# Fitting an antibody to a DUF4440 protein

A helix-borne leucine, with greasy neighbours nearby and charged residues around them, marks this site on a DUF4440 domain-containing protein from Bacteroidota. Here we follow a ranked series of antibody Fv variants against it. All structures and binding effects come from computational prediction, with no laboratory measurement behind them.

Target: MKDQIMTNKQQIELVMTAFVKAGDNSDINLLDVVLHEDFRVTSNRFMGTSGVTVIDKKQYIANVRKGVFGGIPRKMKIESINYCESIANVTLRLESAENHFVSYNSLFLDFDNRWKLIHNLAVVNAK

Starting design: VH: EVQLVQSGAEVKKPGSSVKVSCKASGGFFRVEGISWVRQAPGQGLEWMGGIIVLYGIANYAQKFQGRVTITADESTSTAYMELSSLRSEDTAVYYCARELITALILDSWGQGTLVTVSS VL: NFMLTQPHSVSESPGKTVTISCTRSSGSFRNFTVYWYQQRPGSAPTTVIRRDNKRPSGVPDRFSGSIDSSSNSASLTISGLKTEDEADYYCQSADGSGEILVFGGGTKLTVL

The predicted pose of the binder on its target:
Amino acid sequence: MKDQIMTNKQQIELVMTAFVKAGDNSDINLLDVVLHEDFRVTSNRFMGTSGVTVIDKKQYIANVRKGVFGGIPRKMKIESINYCESIANVTLRLESAENHFVSYNSLFLDFDNRWKLIHNLAVVNAK
Amino acid sequence: EVQLVQSGAEVKKPGSSVKVSCKASGGFFRVEGISWVRQAPGQGLEWMGGIIVLYGIANYAQKFQGRVTITADESTSTAYMELSSLRSEDTAVYYCARELITALILDSWGQGTLVTVSS
Amino acid sequence: NFMLTQPHSVSESPGKTVTISCTRSSGSFRNFTVYWYQQRPGSAPTTVIRRDNKRPSGVPDRFSGSIDSSSNSASLTISGLKTEDEADYYCQSADGSGEILVFGGGTKLTVL
């Protein structure tokens, strides 16, 4: 009996779409499952600082729960998806009412054979 | 947070079909997985099938293959489960639940729809 | 294509600890996540463990989960039992392709 199975590209696209829309809707439960347990956000010169800031999964989810991150609608465009075996990179462009975003995202195929977002690197520019 | 509201109870005759609806709110429907789970009186939970809305990909438990059809309508944020050739043993409460994509966990459940099959 | 086996019932006194087992007939729990649901009489199920030991918001920390790969079993542990914990508990996992979900038969917890 033949099941319908998402391709790797479809799974990666679904993970990235879910990540963006979970943030937009403050959907903590969805966010928790699309993020790898070792997820990190790395920022250079975050909020005008002179260094590198790293936020782990727990801190990122807490910031979304508190309304510090997310909660605004964004249009998204996937510019590229590249994957090899158990690793992937995705470039996104996002647009909200006030801002343009570009992000570089890394994904791993986790122990359960599901793609998870493990790293996010983003810039935000006002319109 | 995602909420699921199902259509009302139905009484059906053997050999007929039933179509139960499940309207989602509070999330982004296109990234939703929607599963259907039934529970006969005094029995356990039985997964029937599910759909990944973004791609329209539906999968079914082997027991129900050929009798169940699961669909979704993005314009109304509503999923449907249709079960055909009803028998008395199909009498059950039918639940829809949001399946968190990538984890296959059912985190939000509808209130349930009682379907009674009797002559 | 696999089964999840749970005891039919367990009971324990208020304030004590109970463990409910879930054994997978094939495929390893190391490769397939397990989830636990609580169903009180007349109600829809709710999630209590979202991967071996993760609790959703609002679930007390006295609920915990674990996996024993050598016996291919998962366990739901409830400490400090309260009368409100009296319910049916189901484990759930997926098959090898990850598109097909399977529930265990359920365990009735009685708090005496």
């Amino acid at each position: 009996m033949k099941d319908q199975i998402m391709t790797n590209k479809q799974q990666i696209e679904l993970v990235m779409t879910a990540f963006v829309k979970a943030g937009d809707n403050s959907d903590i439960n969805l966010l928790d499952v699309v993020l790898h347990e070792d997820f990190r956000v790395t920022s250079n010169r975050f909020m005008g600082t002179s260094g590198v800031t790293v936020i782990d999964k727990k801190q990122y989810i807490a910031n979304v729960r508190k309304g510090v991150f997310g909660g605004i609608p964004r249009k998204m465009k996937i510019e590229s998806i590249n994957y090899c075996e158990s690793i992937a990179n995705v470039t996104l462009r996002l647009e909200s009412a006030e801002n343009h975003f570009v992000s570089y995202n890394s994904l791993f195929l986790d122990f359960d054979n599901r793609w998870k977002l493990i790293h996010n690197l983003a810039v935000v520019n006002a319109k | 947070e995602v909420q699921l509201v199902q259509s009302g109870a139905e009484v059906k005759k053997p050999g007929s079909s039933v179509k139960v609806s499940c309207k989602a709110s509070g999330g982004f429907f296109r990234v939703e997985g929607i599963s259907w789970v039934r529970q006969a009186p005094g029995q356990g939970l039985e997964w029937m099938g599910g759909i990944i809305v973004l791609y329209g990909i539906a999968n079914y438990a082997q027991k129900f293959q050929g009798r169940v059809t699961i669909t979704a309508d993005e314009s109304t944020s509503t999923a449907y489960m249709e079960l055909s050739s009803l028998r008395s043993e199909d009498t059950a409460v039918y639940y829809c639940a949001r399946e968190l994509i990538t984890a296959l966990i059912l985190d939000s459940w509808g209130q349930g729809t009682l379907v009674t099959v009797s002559s | 294509n696999f089964m999840l086996t749970q005891p039919h019932s367990v009971s324990e006194s208020p304030g004590k600890t109970v463990t409910i087992s879930c054994t997978r007939s094939s495929g390893s729990f190391r490769n397939f996540t397990v989830y636990w649901y609580q169903q009180r009489p007349g109600s829809a199920p709710t999630t209590v463990i979202r991967r071996d030991n993760k609790r959703p918001s609002g679930v007390p920390d006295r609920f915990s989960g674990s996996i024993d790969s050598s016996s291919n079993s998962a366990s739901l542990t409830i400490s400090g039992l309260k009368t409100e914990d009296e319910a049916d508990y189901y484990c759930q996992s997926a098959d090898g392709s990850g598109e097909i979900l399977v529930f265990g038969g359920g365990t009735k917890l009685t708090v005496l």

Antibody residues carry HC (heavy chain) or LC (light chain) and are numbered sequentially along each chain. Unprefixed residues belong to the target. Each step is compared with the baseline, the best design so far.

## Step 1: HC Ala58→Pro / HC Leu104→Glu

HC Ala58 in CDR-H2 has no stable contact, while HC Leu104 in CDR-H3 rests against Arg114. What do proline and glutamate do here?

Result: The pair is expected to reduce affinity sharply. No reliable binding geometry emerges, so contacts cannot explain why, though proline may distort the backbone.

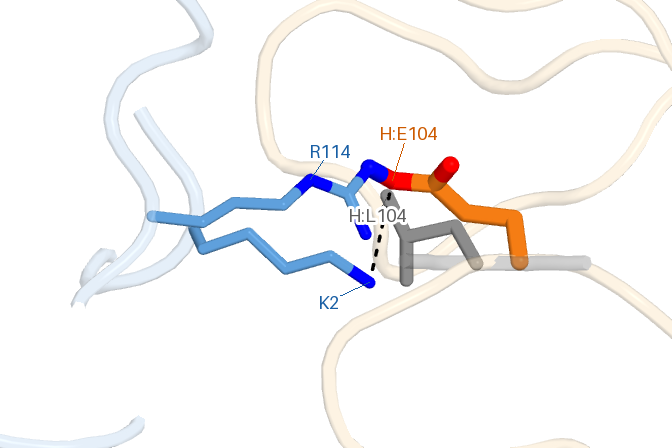
HC Leu104→Glu near Lys2 and Arg114, with the old side chain gray, the new one orange and target residues blue. The close-ups each come from a single predicted structure, whose polar contacts are dashed; a bond that most other predictions lack is treated as absent in the text.

## Step 2: HC Ile52→Met / HC Leu104→Trp

HC Ile52 in CDR-H2 touches Met6, and HC Leu104 meets Arg114. Do other hydrophobic shapes suit them?

Result: Predicted affinity is essentially unchanged, and the baseline stays. Methionine only grazes Met6 and Leu14, while tryptophan keeps the Arg114 contact, suggesting room for bulk but little reward.

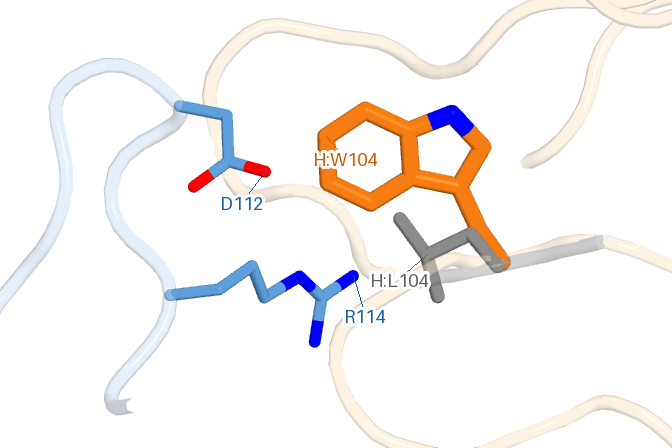
HC Leu104→Trp beside Asp112 and Arg114.

## Step 3: HC Phe28→Glu / LC Asn31→Ala

HC Phe28 in CDR-H1 lies against Lys21, and LC Asn31 in CDR-L1 brushes Phe111 and Asp112. How do an acid and an alanine compare?

Result: A large drop in affinity is expected, with no dependable pose. The ring's packing against Lys21 may matter more than an opposite charge, although neither change is isolated.

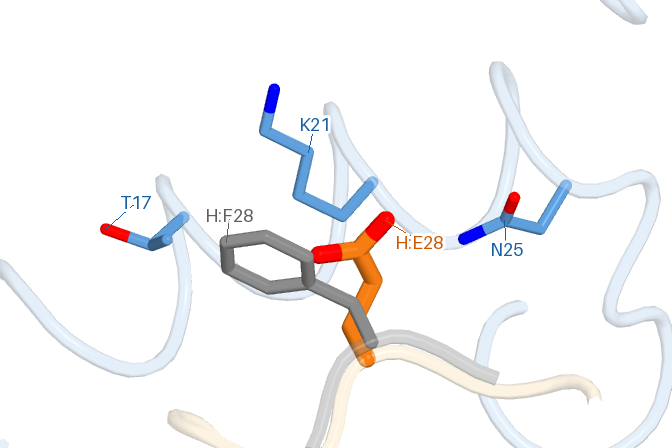
HC Phe28→Glu overlaid on the baseline pose, near Thr17, Lys21 and Asn25.

## Step 4: HC Ile101→Val / LC Pro56→Phe

HC Ile101 in CDR-H3 contacts Leu14, while LC Pro56 in CDR-L2 has no regular partner. What follows from trimming one and enlarging the other?

Result: This is expected to enhance affinity and becomes the baseline. Valine still meets Leu14, and phenylalanine covers Asn29, which LC Arg50 releases. The new packing may help, but either change could be responsible.

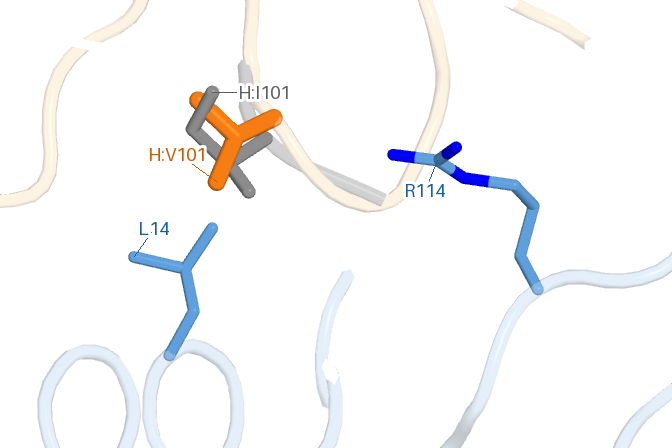
HC Ile101→Val with Leu14 and Arg114.

## Step 5: HC Ile57→Leu / HC Leu104→Gly / LC Glu99→Val

HC Ile57 in CDR-H2 touches Gln4 and Met6, and HC Leu104 touches Arg114. LC Glu99 in CDR-L3 meets Ile5, close to Asp3. How do leucine, glycine and valine fare?

Result: Together they are expected to enhance affinity, and all carry forward. Leucine keeps Met6, while glycine and valine only skim Arg114 and Ile5, respectively. Relief of repulsion from Asp3 is one plausible contribution.

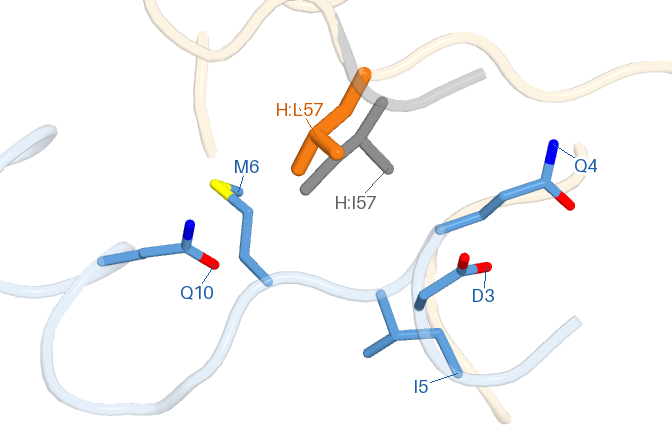
HC Ile57→Leu beside Gln4, Met6 and their neighbours.

## Step 6: HC Asp107→Arg / LC Arg50→Trp

HC Asp107 in CDR-H3 hydrogen-bonds to Asn29, and framework residue LC Arg50 forms a salt bridge with Asp32. What if one charge is reversed and the other removed?

Result: The changes are expected to reduce affinity greatly. The new arginine pairs with Asp27, and tryptophan lies across Asn29, Asp32 and Val33. These contacts apparently cannot replace the original polar pairings.

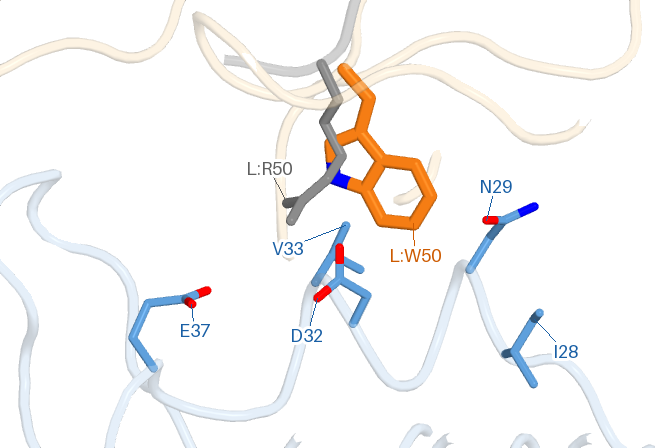
LC Arg50→Trp near Asn29, Asp32 and Val33.

## Step 7: HC Val31→Met / HC Ile52→Phe / HC Tyr55→Thr

HC Val31 in CDR-H1 sits against Leu14, Thr17 and Ala18, and HC Ile52 against Met6. HC Tyr55 in CDR-H2 covers Met6 and Gln10, hydrogen-bonding to Glu13 and the Gln10 backbone. Can their bulk be redistributed?

Result: Predicted affinity falls steeply, and the antibody cannot be placed with confidence. Threonine probably cannot span tyrosine's contacts, and the larger residues may crowd the helix.

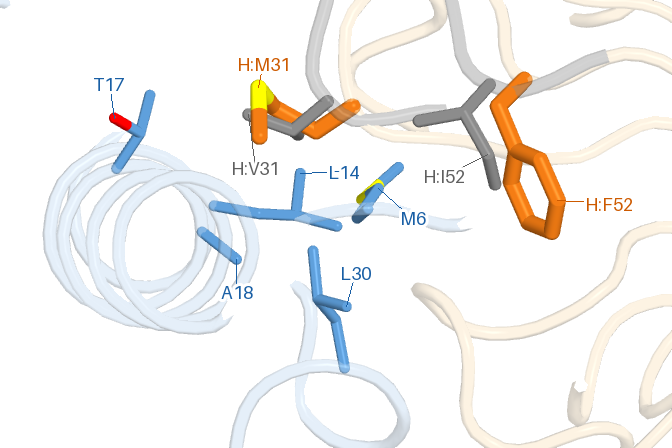
HC Val31→Met / HC Ile52→Phe around Met6, Leu14, Thr17 and Ala18.

## Step 8: HC Gly104→Leu / LC Arg50→Tyr / LC Lys54→Val

HC Gly104 grazes Arg114, LC Arg50 pairs with Asp32, and LC Lys54 in CDR-L2 pairs with Glu37. What comes of restoring leucine while removing these positive charges?

Result: The combination is expected to reduce affinity. Leucine regains Arg114, tyrosine hydrogen-bonds to Asp32, and valine makes no lasting contact. Weaker attraction to this acidic patch may be the cause.

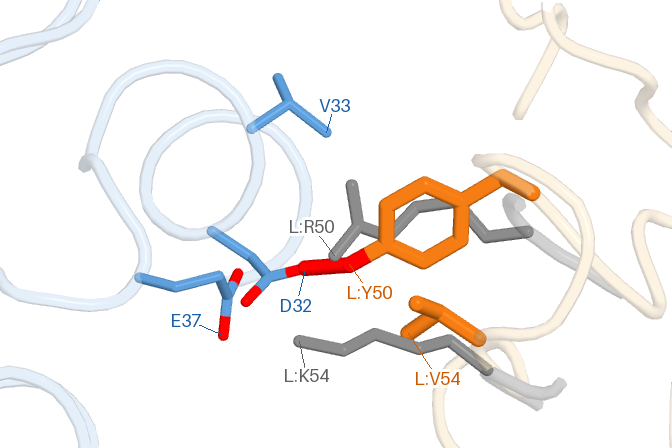
LC Arg50→Tyr / LC Lys54→Val facing Asp32, Val33 and Glu37.

## Step 9: HC Gly26→Leu

HC Gly26 in CDR-H1 lightly touches Asn25. What does a side chain do here?

Result: This single change is expected to reduce affinity severely. Leucine finds no steady partner, and HC Asp107 loses its bond to Asn29, though contacts appear elsewhere. Glycine may permit a loop shape that leucine disfavors.

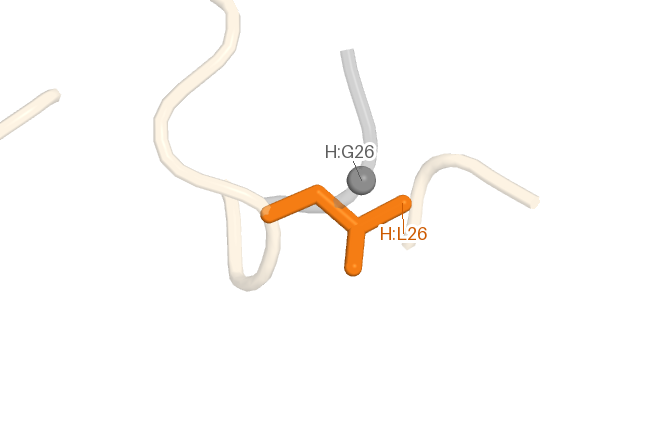
HC Gly26→Leu, with no target residue close enough to show.

## Step 10: LC Arg30→Tyr / LC Lys54→Asn / LC Ser97→Thr

LC Arg30 in CDR-L1 brushes Phe111, LC Lys54 pairs with Glu37, and LC Ser97 in CDR-L3 meets Ile5. How does an uncharged trio compare?

Result: Expected affinity holds level, so the baseline stands. Threonine keeps Ile5, while tyrosine and asparagine lack stable contacts. The Glu37 salt bridge seems dispensable.

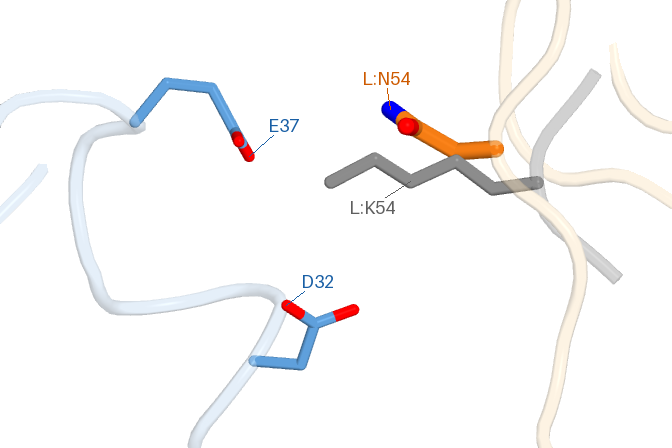
LC Lys54→Asn near Asp32 and Glu37.

## Step 11: HC Leu54→Met

HC Leu54 in CDR-H2 leans on Leu14. Does a longer, unbranched side chain make a difference?

Result: Methionine is expected to enhance affinity and joins the baseline. It reaches Glu13 as well as Leu14, and the light chain gains contacts with Asp3, Phe111 and Arg114. Its flexibility probably allows a closer fit along the helix.

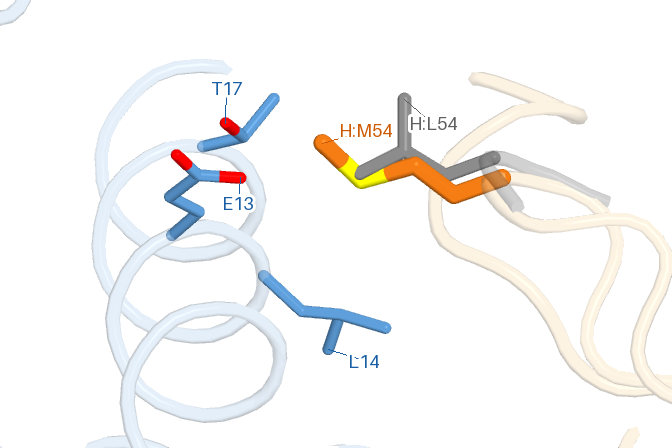
HC Leu54→Met with Glu13, Leu14 and Thr17.

## Step 12: HC Val31→Asn / HC Ala58→Ser / LC Arg51→Phe

HC Val31 contacts Thr17 and Ala18, HC Ala58 skims Gln4, and LC Arg51 in CDR-L2 rests on Phe111. How do polar heavy-chain replacements and a light-chain ring fare?

Result: A large loss of affinity is predicted. Asparagine keeps the packing and hydrogen-bonds to the Leu14 and Ala18 backbone, but serine and phenylalanine disengage, and CDR-H3 loses contacts with Asn29. Burying a polar amide may cost more than its bonds repay.

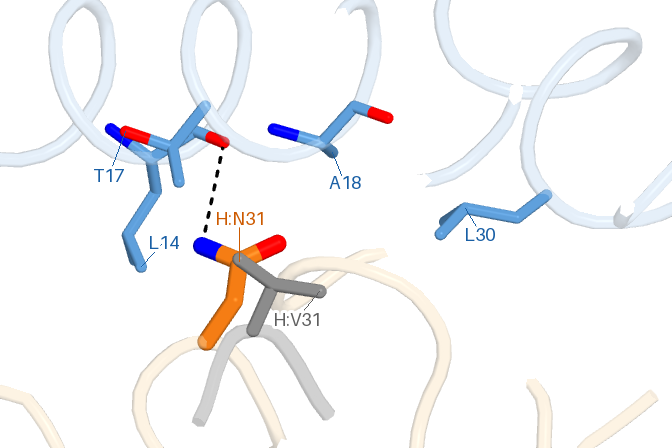
HC Val31→Asn among Leu14, Thr17, Ala18 and Leu30.

## Step 13: LC Asn31→Phe / LC Arg51→Val

LC Asn31 grazes Phe111 and Asp112, while LC Arg51 lies against Phe111. Does this target loop prefer hydrophobic partners?

Result: Modelled affinity hardly moves, and neither change is kept. Phenylalanine makes only glancing contact and valine loses Phe111, suggesting that this edge contributes little.

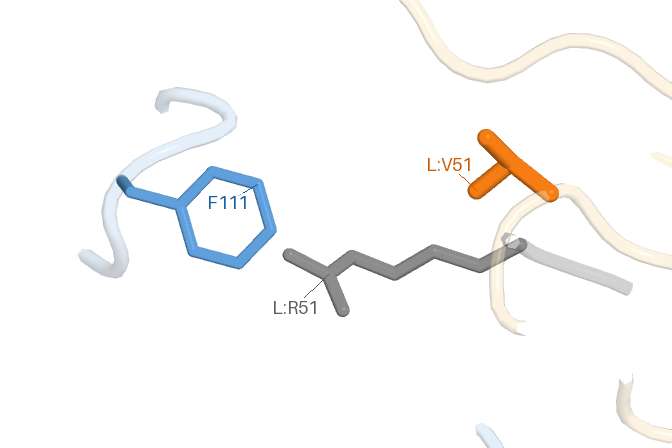
LC Arg51→Val beside Phe111.

## Step 14: HC Gly27→Ala / HC Leu57→Tyr / LC Lys54→Arg

HC Gly27 in CDR-H1 brushes Asn25 and Asp27, HC Leu57 touches Gln4 and Met6, and LC Lys54 pairs with Glu37. What if each grows?

Result: No clear affinity shift is expected, and the baseline remains. Alanine's contacts stay light, tyrosine adds Ile5 and a hydrogen bond to Gln10, and arginine also pairs with Asp32. Competition from water may offset these additions.

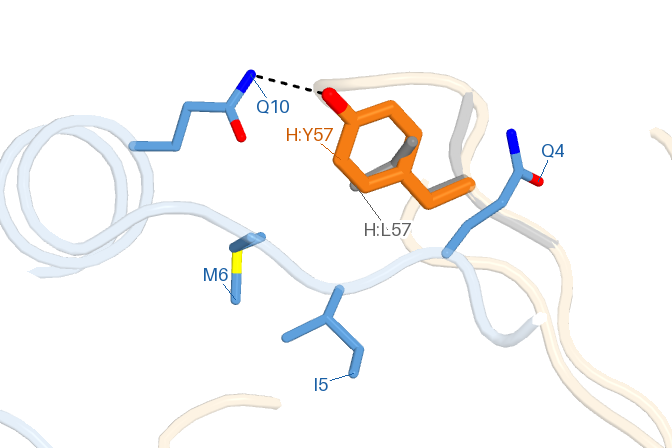
HC Leu57→Tyr alongside Gln4, Ile5, Met6 and Gln10.

## Step 15: HC Phe28→Tyr / HC Tyr55→Leu / HC Thr102→Lys

HC Phe28 meets Lys21, and HC Tyr55 engages Met6, Gln10, Glu13 and Leu14. HC Thr102 in CDR-H3 nestles against Val15 and Val34, hydrogen-bonding to the Val33 backbone. Do tyrosine, leucine and lysine suit these spots?

Result: They are expected to reduce affinity drastically, leaving no trustworthy pose. A charge buried among valines and the loss of HC Tyr55's hydrogen bonds are both plausible causes.

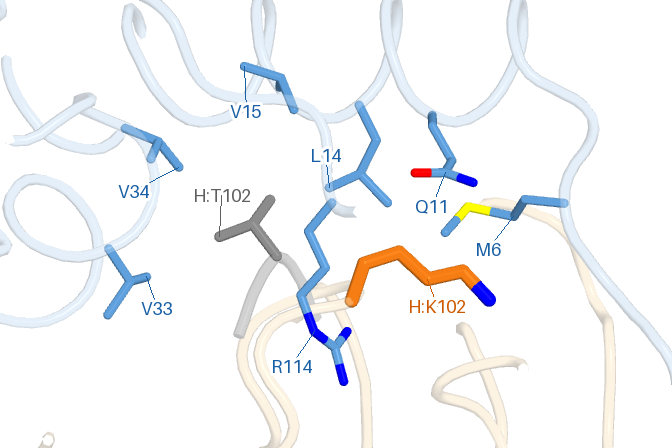
HC Thr102→Lys overlaid on the baseline pose, near Val15, Val33 and Val34.

## Step 16: HC Phe28→Trp / HC Thr102→Gln

HC Phe28 again starts against Lys21, and HC Thr102 among the valines. What about a larger ring and a neutral amide?

Result: Predicted affinity is comparable, so the baseline is retained. Tryptophan adds Thr17, while glutamine touches the valines and hydrogen-bonds to Gln11 and the Trp115 backbone. Lost light-chain contacts with Phe111 and Asp3 may cancel any gain.

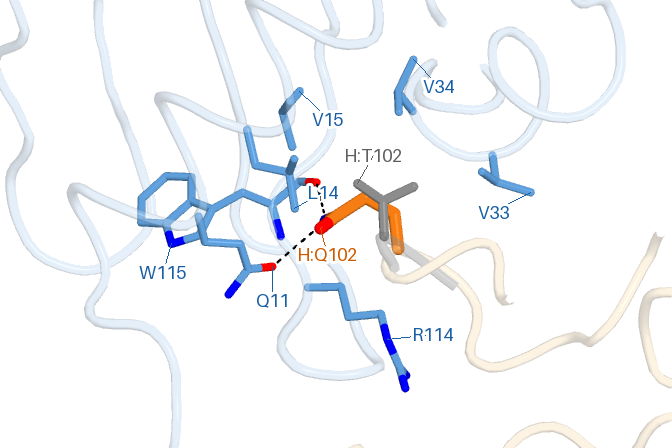
HC Thr102→Gln with Gln11, Val15, Val33, Val34 and Trp115.

## Step 17: LC Arg30→Asp

LC Arg30 only just reaches Phe111. Does reversing its charge matter?

Result: Affinity is expected to stay about the same, and the change is not kept. Aspartate also skims Phe111, so charge seems unimportant here.

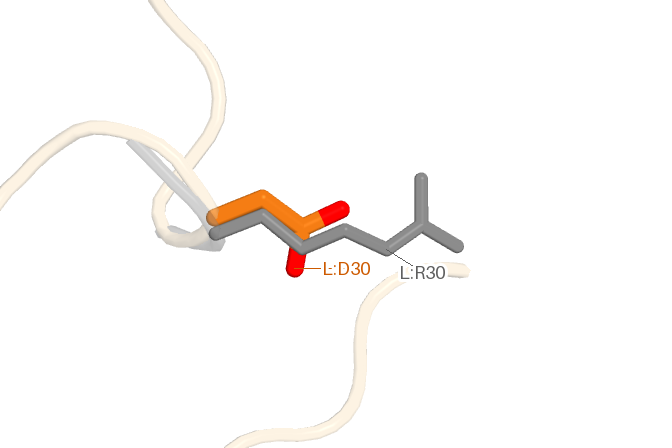
LC Arg30→Asp, with no target residue within drawing range.

## The overall best design

The top design comes from step 11 and carries HC Leu54→Met / HC Ile57→Leu / HC Ile101→Val / HC Leu104→Gly / LC Pro56→Phe / LC Glu99→Val. Together these are expected to enhance affinity greatly over the start.

Final design: VH: EVQLVQSGAEVKKPGSSVKVSCKASGGFFRVEGISWVRQAPGQGLEWMGGIIVMYGLANYAQKFQGRVTITADESTSTAYMELSSLRSEDTAVYYCARELVTAGILDSWGQGTLVTVSS VL: NFMLTQPHSVSESPGKTVTISCTRSSGSFRNFTVYWYQQRPGSAPTTVIRRDNKRFSGVPDRFSGSIDSSSNSASLTISGLKTEDEADYYCQSADGSGVILVFGGGTKLTVL

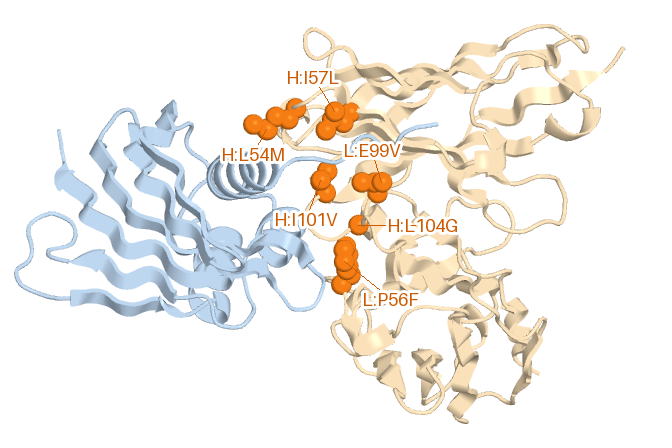
The final complex, with the target pale blue, the antibody pale orange and side chains that differ from the start as orange spheres.

## What this target wants

The predictions favor uncharged side chains over the hydrophobic centre: flexible HC Met54 and compact HC Val101 on Leu14, HC Leu100 on Leu30 and Val33, and threonine or glutamine at HC 102. Around them, they favor an aromatic at HC 28 against Lys21, small nonpolar HC Val31 on the helix, and HC Tyr55 for both packing and hydrogen bonds.

At the polar rim, the preferred designs pair LC Arg50 with Asp32 and HC Arg98 with Asp27, place HC Asp107 and LC Phe56 at Asn29, and keep LC 99 neutral near Asp3. LC 30 and LC 54 appear more forgiving.

The predictions argue against bulk at HC 26. Less certainly, since those changes come in groups, they also disfavor proline at HC 58, charge at HC 28 or HC 102, and giving up HC Tyr55 or LC Arg50. Extra contacts alone do not reliably raise predicted affinity.